Client: The target is a bacterial SMI1/KNR4 family protein: MGYNLEILNTSQVFADKKYLKEFKFANGKSFPHSYQSFATQFGWGRVLNNYLIYIPLNPQFHDSWQNAREHIKSIYMNDIDEYIDYYPDESLNLMKRMEPFAKSESGYYLFWDIYSEDSPNEFNIYATDFVGDIYLLGKDLFEVFYNLTNDTKILKECFNRTPWPKTFEGFTSIY

The starting antibody Fv is: VH: QITLKESGPTLVKPTQTLTLTCTVSGFSLTDYGVHWIRQPPGKALEWLGVIYKNGYTRYNAAFMSRLTITKDNSKNQVVLTMNNMDPVDTATYYCARSEKGIRYFDYWGQGTLVTVSS VL: DIQMTQSPSSLSASVGDRVTITCKASQDIHKSLAWYQQKPGKAPKLLIYDRYTRATGVPDRFSGSGYGTDFTFTISSLQPEDIATYFCQQDNRFPYTFGQGTKLEIK

Here is the predicted structure of the unmutated complex.
Amino acid sequence: MGYNLEILNTSQVFADKKYLKEFKFANGKSFPHSYQSFATQFGWGRVLNNYLIYIPLNPQFHDSWQNAREHIKSIYMNDIDEYIDYYPDESLNLMKRMEPFAKSESGYYLFWDIYSEDSPNEFNIYATDFVGDIYLLGKDLFEVFYNLTNDTKILKECFNRTPWPKTFEGFTSIY
Amino acid sequence: QITLKESGPTLVKPTQTLTLTCTVSGFSLTDYGVHWIRQPPGKALEWLGVIYKNGYTRYNAAFMSRLTITKDNSKNQVVLTMNNMDPVDTATYYCARSEKGIRYFDYWGQGTLVTVSS
Amino acid sequence: DIQMTQSPSSLSASVGDRVTITCKASQDIHKSLAWYQQKPGKAPKLLIYDRYTRATGVPDRFSGSGYGTDFTFTISSLQPEDIATYFCQQDNRFPYTFGQGTKLEIK
């Protein structure tokens, strides 16, 4: 299974295959297969002309998944007690256990529920803008890209817009 | 095309309640958050609070006890109410728009100067 | 609250000069910094967000850099229409806070 993306520019920044394969979350689970496939095939760049998928790199790089994860967690964990009146309890519990890995340039953060088991070696992927709503986008990253790039029920209900383009623009540098 | 405009009194007496209205055009309040930000003379801008697209509000803790932000989506209006005004609250008051989940302000109103004095 | 220290407070330069303004945060704000331009009597205008991304329609002569606590805004070749006050804003954590501004004048 693979991605059908038009490459506008190749990336020069790729994740370490060994790190991707060997990493474990606190619950003992590995990175999902669809994410590992994306990170090794495309690398660091802009996907769908709107999304930045953070990949694990040297942690000294600010755009590494390791730093982006901590930054995104710091945003919502600092504020989670102030949001308690805005979210139902089930959404708050999801936010407390979520593992972020991407952001959109249109104000959404994407994260995994690492306790989901709807697909083998995959996690359910959610999006939130931290303003009270959490959208389930798909059961793996392949499905999420399909749902965002085609006239799907999820695209209409969550974003009410035309599909994003099937493109990848790799970055030649990192910061 | 996209505009925000603040309206309301320019002179308020100490202890009175300030009510400012931000009238928006070119976008829907069901899609964007609107923030209130003020600038006291000769000082930095101060973020006061926000009302989000879904009606949830958030306030700067320094003003929280006397600040209320409400809106009417059908009238394209966001209303700031600030109780117990004091001369230190003299400032230019702005409303500004943020996109969903965005924490910076892509469009601002021109601002309105509010003077608090006897 | 996160304090934003902006320098210089005012600056005078000639057309064609490279202009640099700095903004320092009292604690780590990662990449969460925006720059605004405000001309006299006008609404503020967003120039740069996420430390270096230009807003739509903003000329290439405006740029930003930095991460963490130290940020720089640069005008590569000053133009007469760039007379304004420039200020930074952190958006990492509530309450959002601003630098006091840098007033830029042409010699």

Consultant: All the structures and binding effects here are predictions, and none has been measured.

Client: Numbering each chain sequentially, the first mutant has heavy Y52F and light D50W. The tyrosine lies against target V131, and the aspartate forms a salt bridge with target K103.

Consultant: It is predicted to bind far worse than the parent, with no reliable pose. Trading a charge pair for a bulky ring is a plausible cost, though the lost hydroxyl could also matter.

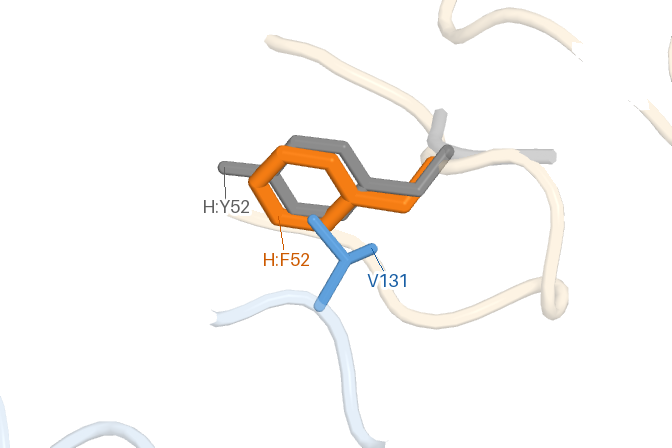
Heavy Y52F is overlaid on the parent's pose near target V131, with the old side chain gray, the new one orange and the target blue. Each close-up shows one of several predicted models, with close polar atoms joined by dashes; some don't hold up in repeat predictions, and the text doesn't count them.

Client: What about heavy R103P? That arginine pairs with target D79.

Consultant: Predicted binding is worse, and the docking is uncertain. Proline cannot make that salt bridge and may also distort CDR-H3.

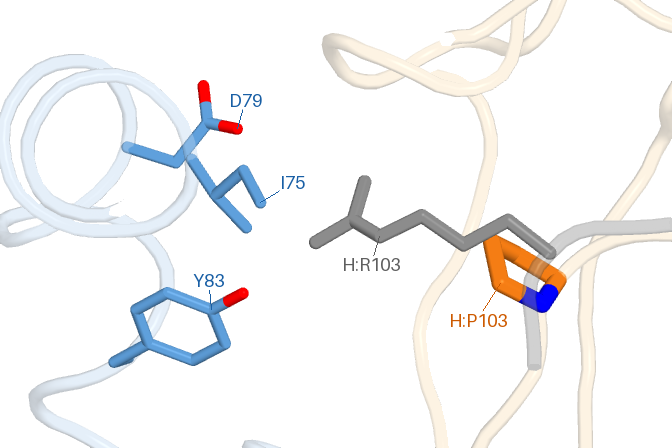
Heavy R103P is shown with target I75, D79 and Y83.

Client: And heavy T57W with heavy G101K? The threonine grazes target Y86, and the glycine brushes target G107 and D129.

Consultant: This mutant is predicted to bind far worse and cannot be placed with confidence. Such faint contacts explain little, but either site may lack room for a large side chain.

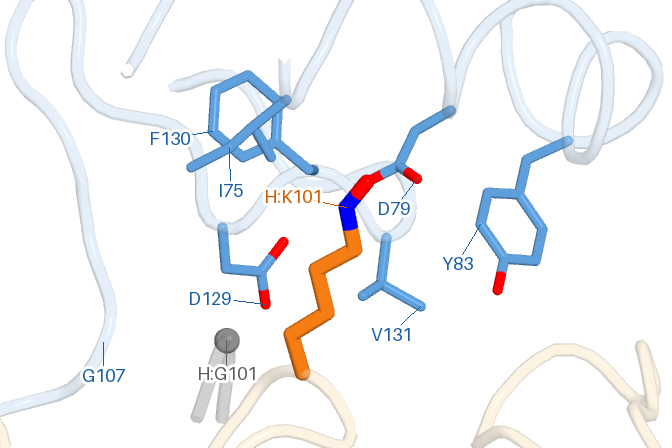
Heavy G101K appears among target residues including G107, D129 and V131.

Client: Next come heavy N54V and light K31D. The asparagine hydrogen-bonds to the backbone of target V131; the lysine rests on target H71, near the like-charged target K103.

Consultant: The pair is predicted to bind worse, with no dependable geometry. Aspartate might relieve the repulsion, but it is shorter than lysine, and valine's side chain cannot hydrogen-bond.

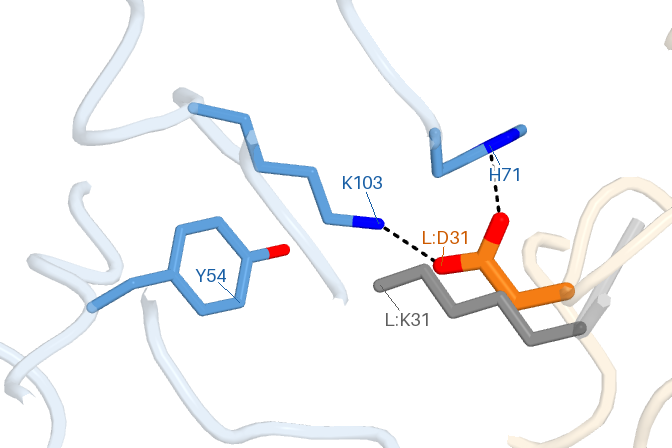
Light K31D is shown with target Y54, H71 and K103.

Client: How do heavy K53N and heavy R58N fare? In CDR-H2, the lysine forms a salt bridge with target D129, and the arginine with target E82.

Consultant: They are predicted to bind far worse. The pose is unresolved, but removing both positive charges from an acidic surface is the likely cause.

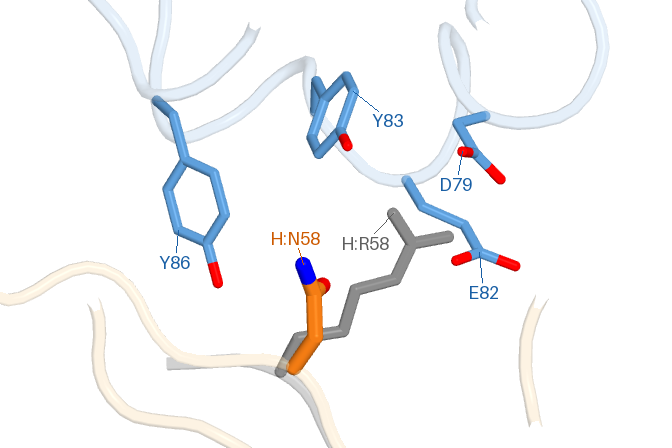
Heavy R58N is overlaid on the parent's pose beside target D79, E82, Y83 and Y86.

Client: What of light S32A with light Y52L? The serine hydrogen-bonds to target H71, and the tyrosine just reaches target D63.

Consultant: Binding is predicted to be worse, without a trustworthy pose. Alanine lacks the hydroxyl for that bond, although either mutation could be responsible.

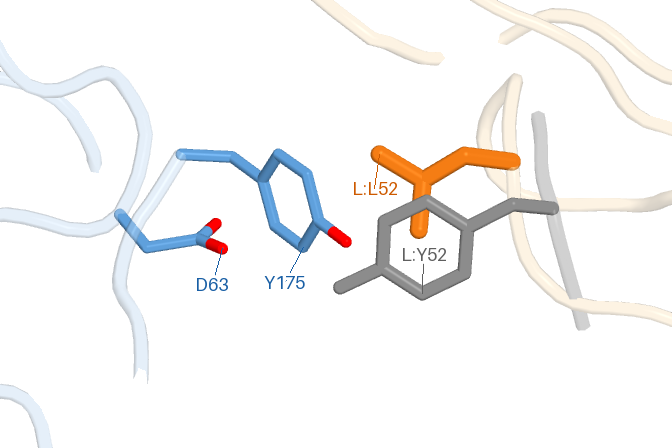
Light Y52L is shown with target D63 and Y175.

Client: Still on the starting design, what does heavy I102N do? This CDR-H3 isoleucine sits against target G107.

Consultant: It is predicted to bind better and becomes the parent. The asparagine only skims target K103, E105 and G107, but heavy G101 gains a backbone-to-backbone hydrogen bond with target G107. A polar residue may let the loop settle more comfortably, even though light F94 loses its packing against target D79.

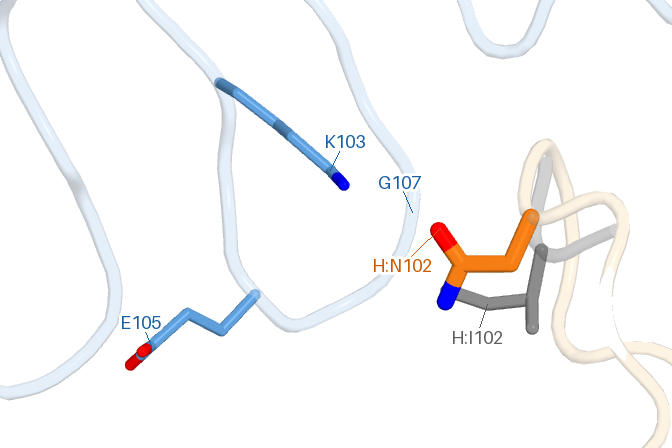
Heavy I102N is shown with target K103, E105 and G107.

Client: And heavy R58I with light F94N? The arginine holds target E82 by packing, a salt bridge and a hydrogen bond to its backbone. The phenylalanine now only grazes target D79 and E82.

Consultant: That mutant is predicted to bind worse. The isoleucine rests on target E82 and Y83, and the asparagine hydrogen-bonds to that glutamate. This probably fails to repay the lost salt bridge, and among other shifts heavy G101 loses its backbone bond.

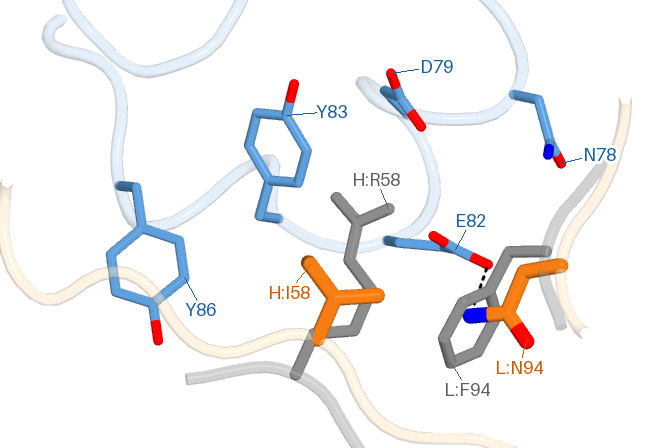
Heavy R58I and light F94N appear with target D79, E82 and Y83.

Client: What happens with light H30Y? The histidine, in CDR-L1, leans on target H71.

Consultant: Predicted binding is better, so the mutation is kept. Tyrosine retains that contact and also reaches target S74, suggesting that the larger ring covers more of this helix.

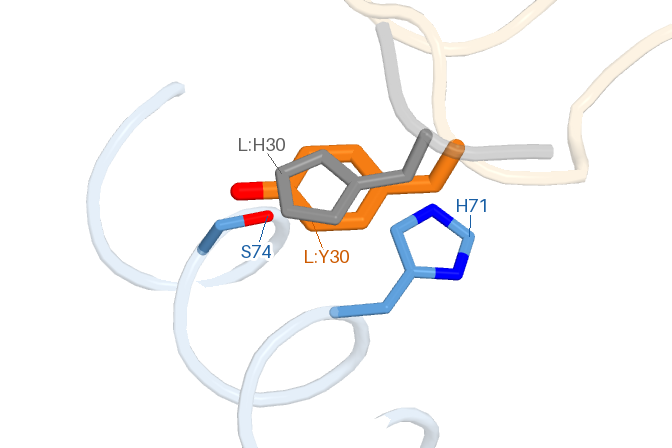
Light H30Y is shown with target H71 and S74.

Client: Then there are heavy Y56D and light F94L. In this parent, the tyrosine lies against target D85 and Y86, and the phenylalanine against target D79.

Consultant: Together they are predicted to bind worse. The aspartate hardly reaches target Y86, the leucine makes no lasting contact, and heavy E99 slips off target S106. Lost aromatic packing is a likely reason, perhaps with repulsion from target D85.

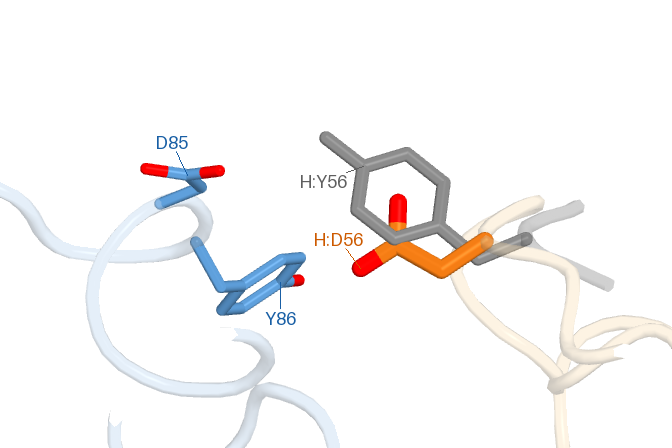
Heavy Y56D is shown with target D85 and Y86.

Client: How about heavy Y52W with heavy K53R? The tyrosine contacts target Y86 and V131, while the lysine pairs with target D129 and D133.

Consultant: This mutant is predicted to bind far better and takes over as parent. Tryptophan rests on target V131, arginine keeps both salt bridges, and heavy K100 gains contact with target D129. The larger side chains may fit more snugly, but the contacts hardly explain so large a gain.

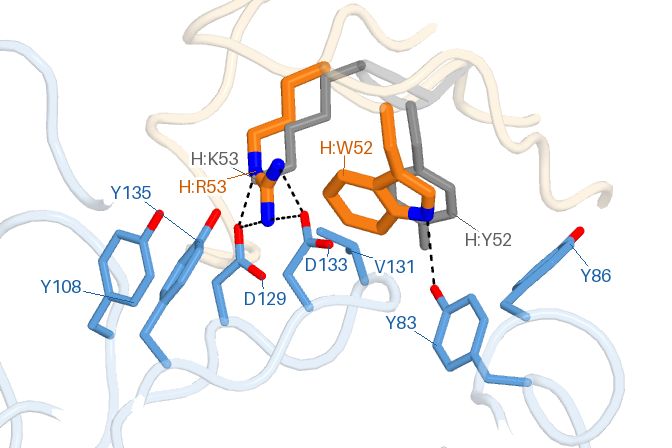
Heavy Y52W and K53R appear with target Y86, D129, V131 and D133.

Client: And heavy Y104W? That tyrosine lightly touches target E105.

Consultant: It is predicted to bind worse. Tryptophan merely brushes target K103 and E105. Heavy N102 gains a hydrogen bond to the backbone of target G107, but heavy K100 leaves target D129, so the bulk may shift CDR-H3 for little return.

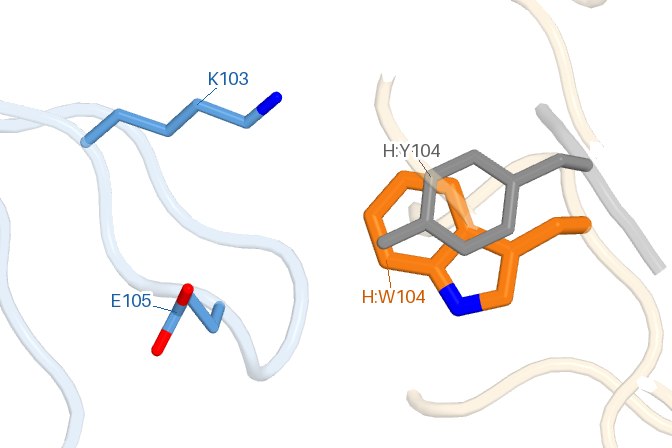
Heavy Y104W is shown with target K103 and E105.

Client: What if heavy W52Y restores the tyrosine? The tryptophan sits on target V131.

Consultant: Binding is predicted to be worse, so the parent stays. Tyrosine still meets target V131, but heavy R53 loses its salt bridge to target D133, and light Y49 its hydrogen bond to target E105. Tryptophan therefore seems to help this parent, perhaps by steadying other contacts.

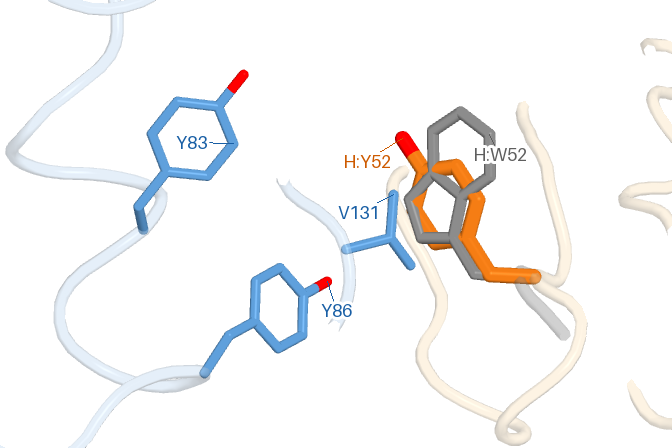
Heavy W52Y is shown with target Y83, Y86 and V131.

Client: And heavy W52Y together with heavy K100N? The tryptophan touches target V131, and the lysine lies across target S106, G107, Y108 and D129.

Consultant: This combination is predicted to bind better, and both mutations are kept. Tyrosine stays on target V131. The asparagine hydrogen-bonds to the backbone of target S106 and rests on target G107 and Y108, while heavy R53 gains a hydrogen bond to target Y108. Since W52Y alone does worse, the credit goes to K100N, probably because its short amide suits the target loop's backbone.

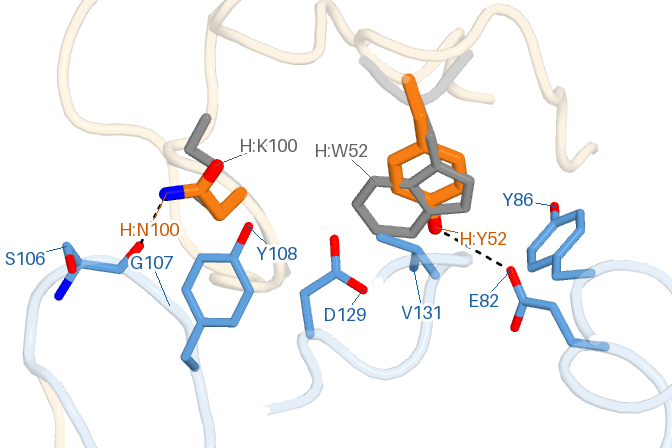
Heavy K100N and W52Y appear with target S106, G107, Y108 and V131.

Client: Which design comes out best overall?

Consultant: That last mutant, which is predicted to bind far better than the start and has a confidently modelled interface. It carries heavy K53R, K100N and I102N, plus light H30Y: VH: QITLKESGPTLVKPTQTLTLTCTVSGFSLTDYGVHWIRQPPGKALEWLGVIYRNGYTRYNAAFMSRLTITKDNSKNQVVLTMNNMDPVDTATYYCARSENGNRYFDYWGQGTLVTVSS VL: DIQMTQSPSSLSASVGDRVTITCKASQDIYKSLAWYQQKPGKAPKLLIYDRYTRATGVPDRFSGSGYGTDFTFTISSLQPEDIATYFCQQDNRFPYTFGQGTKLEIK

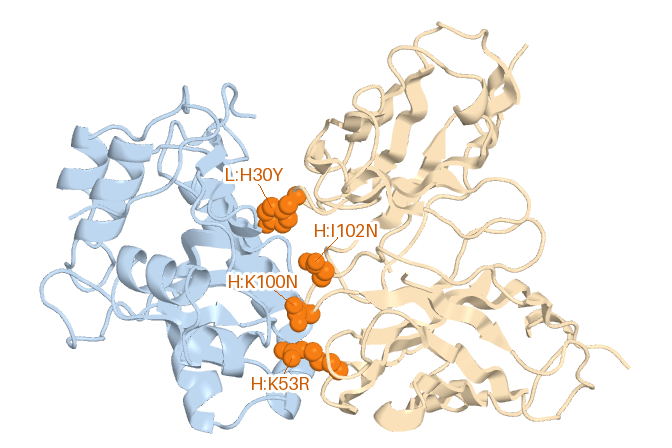
The final complex shows the target in pale blue, the binder in pale orange and the side chains that differ from the start as orange spheres.

Client: So what does this target want from a binder?

Consultant: The predictions favor complementary charges: arginines at heavy 53, 58 and 103 facing target D133, E82 and D79, and light D50 facing target K103. Along the target's E105 to G107 stretch, they favor compact residues that hydrogen-bond to its backbone, namely heavy N100, G101 and N102. Aromatic rings suit light 30 against target H71 and S74, heavy 52 against target V131, and heavy 56 against target Y86.

They argue against removing those salt bridges, adding bulk at heavy 57, 101 or 104, or giving up the hydrogen bonds of heavy N54 and light S32. Many of these warnings come from paired mutations, so each position's share remains uncertain.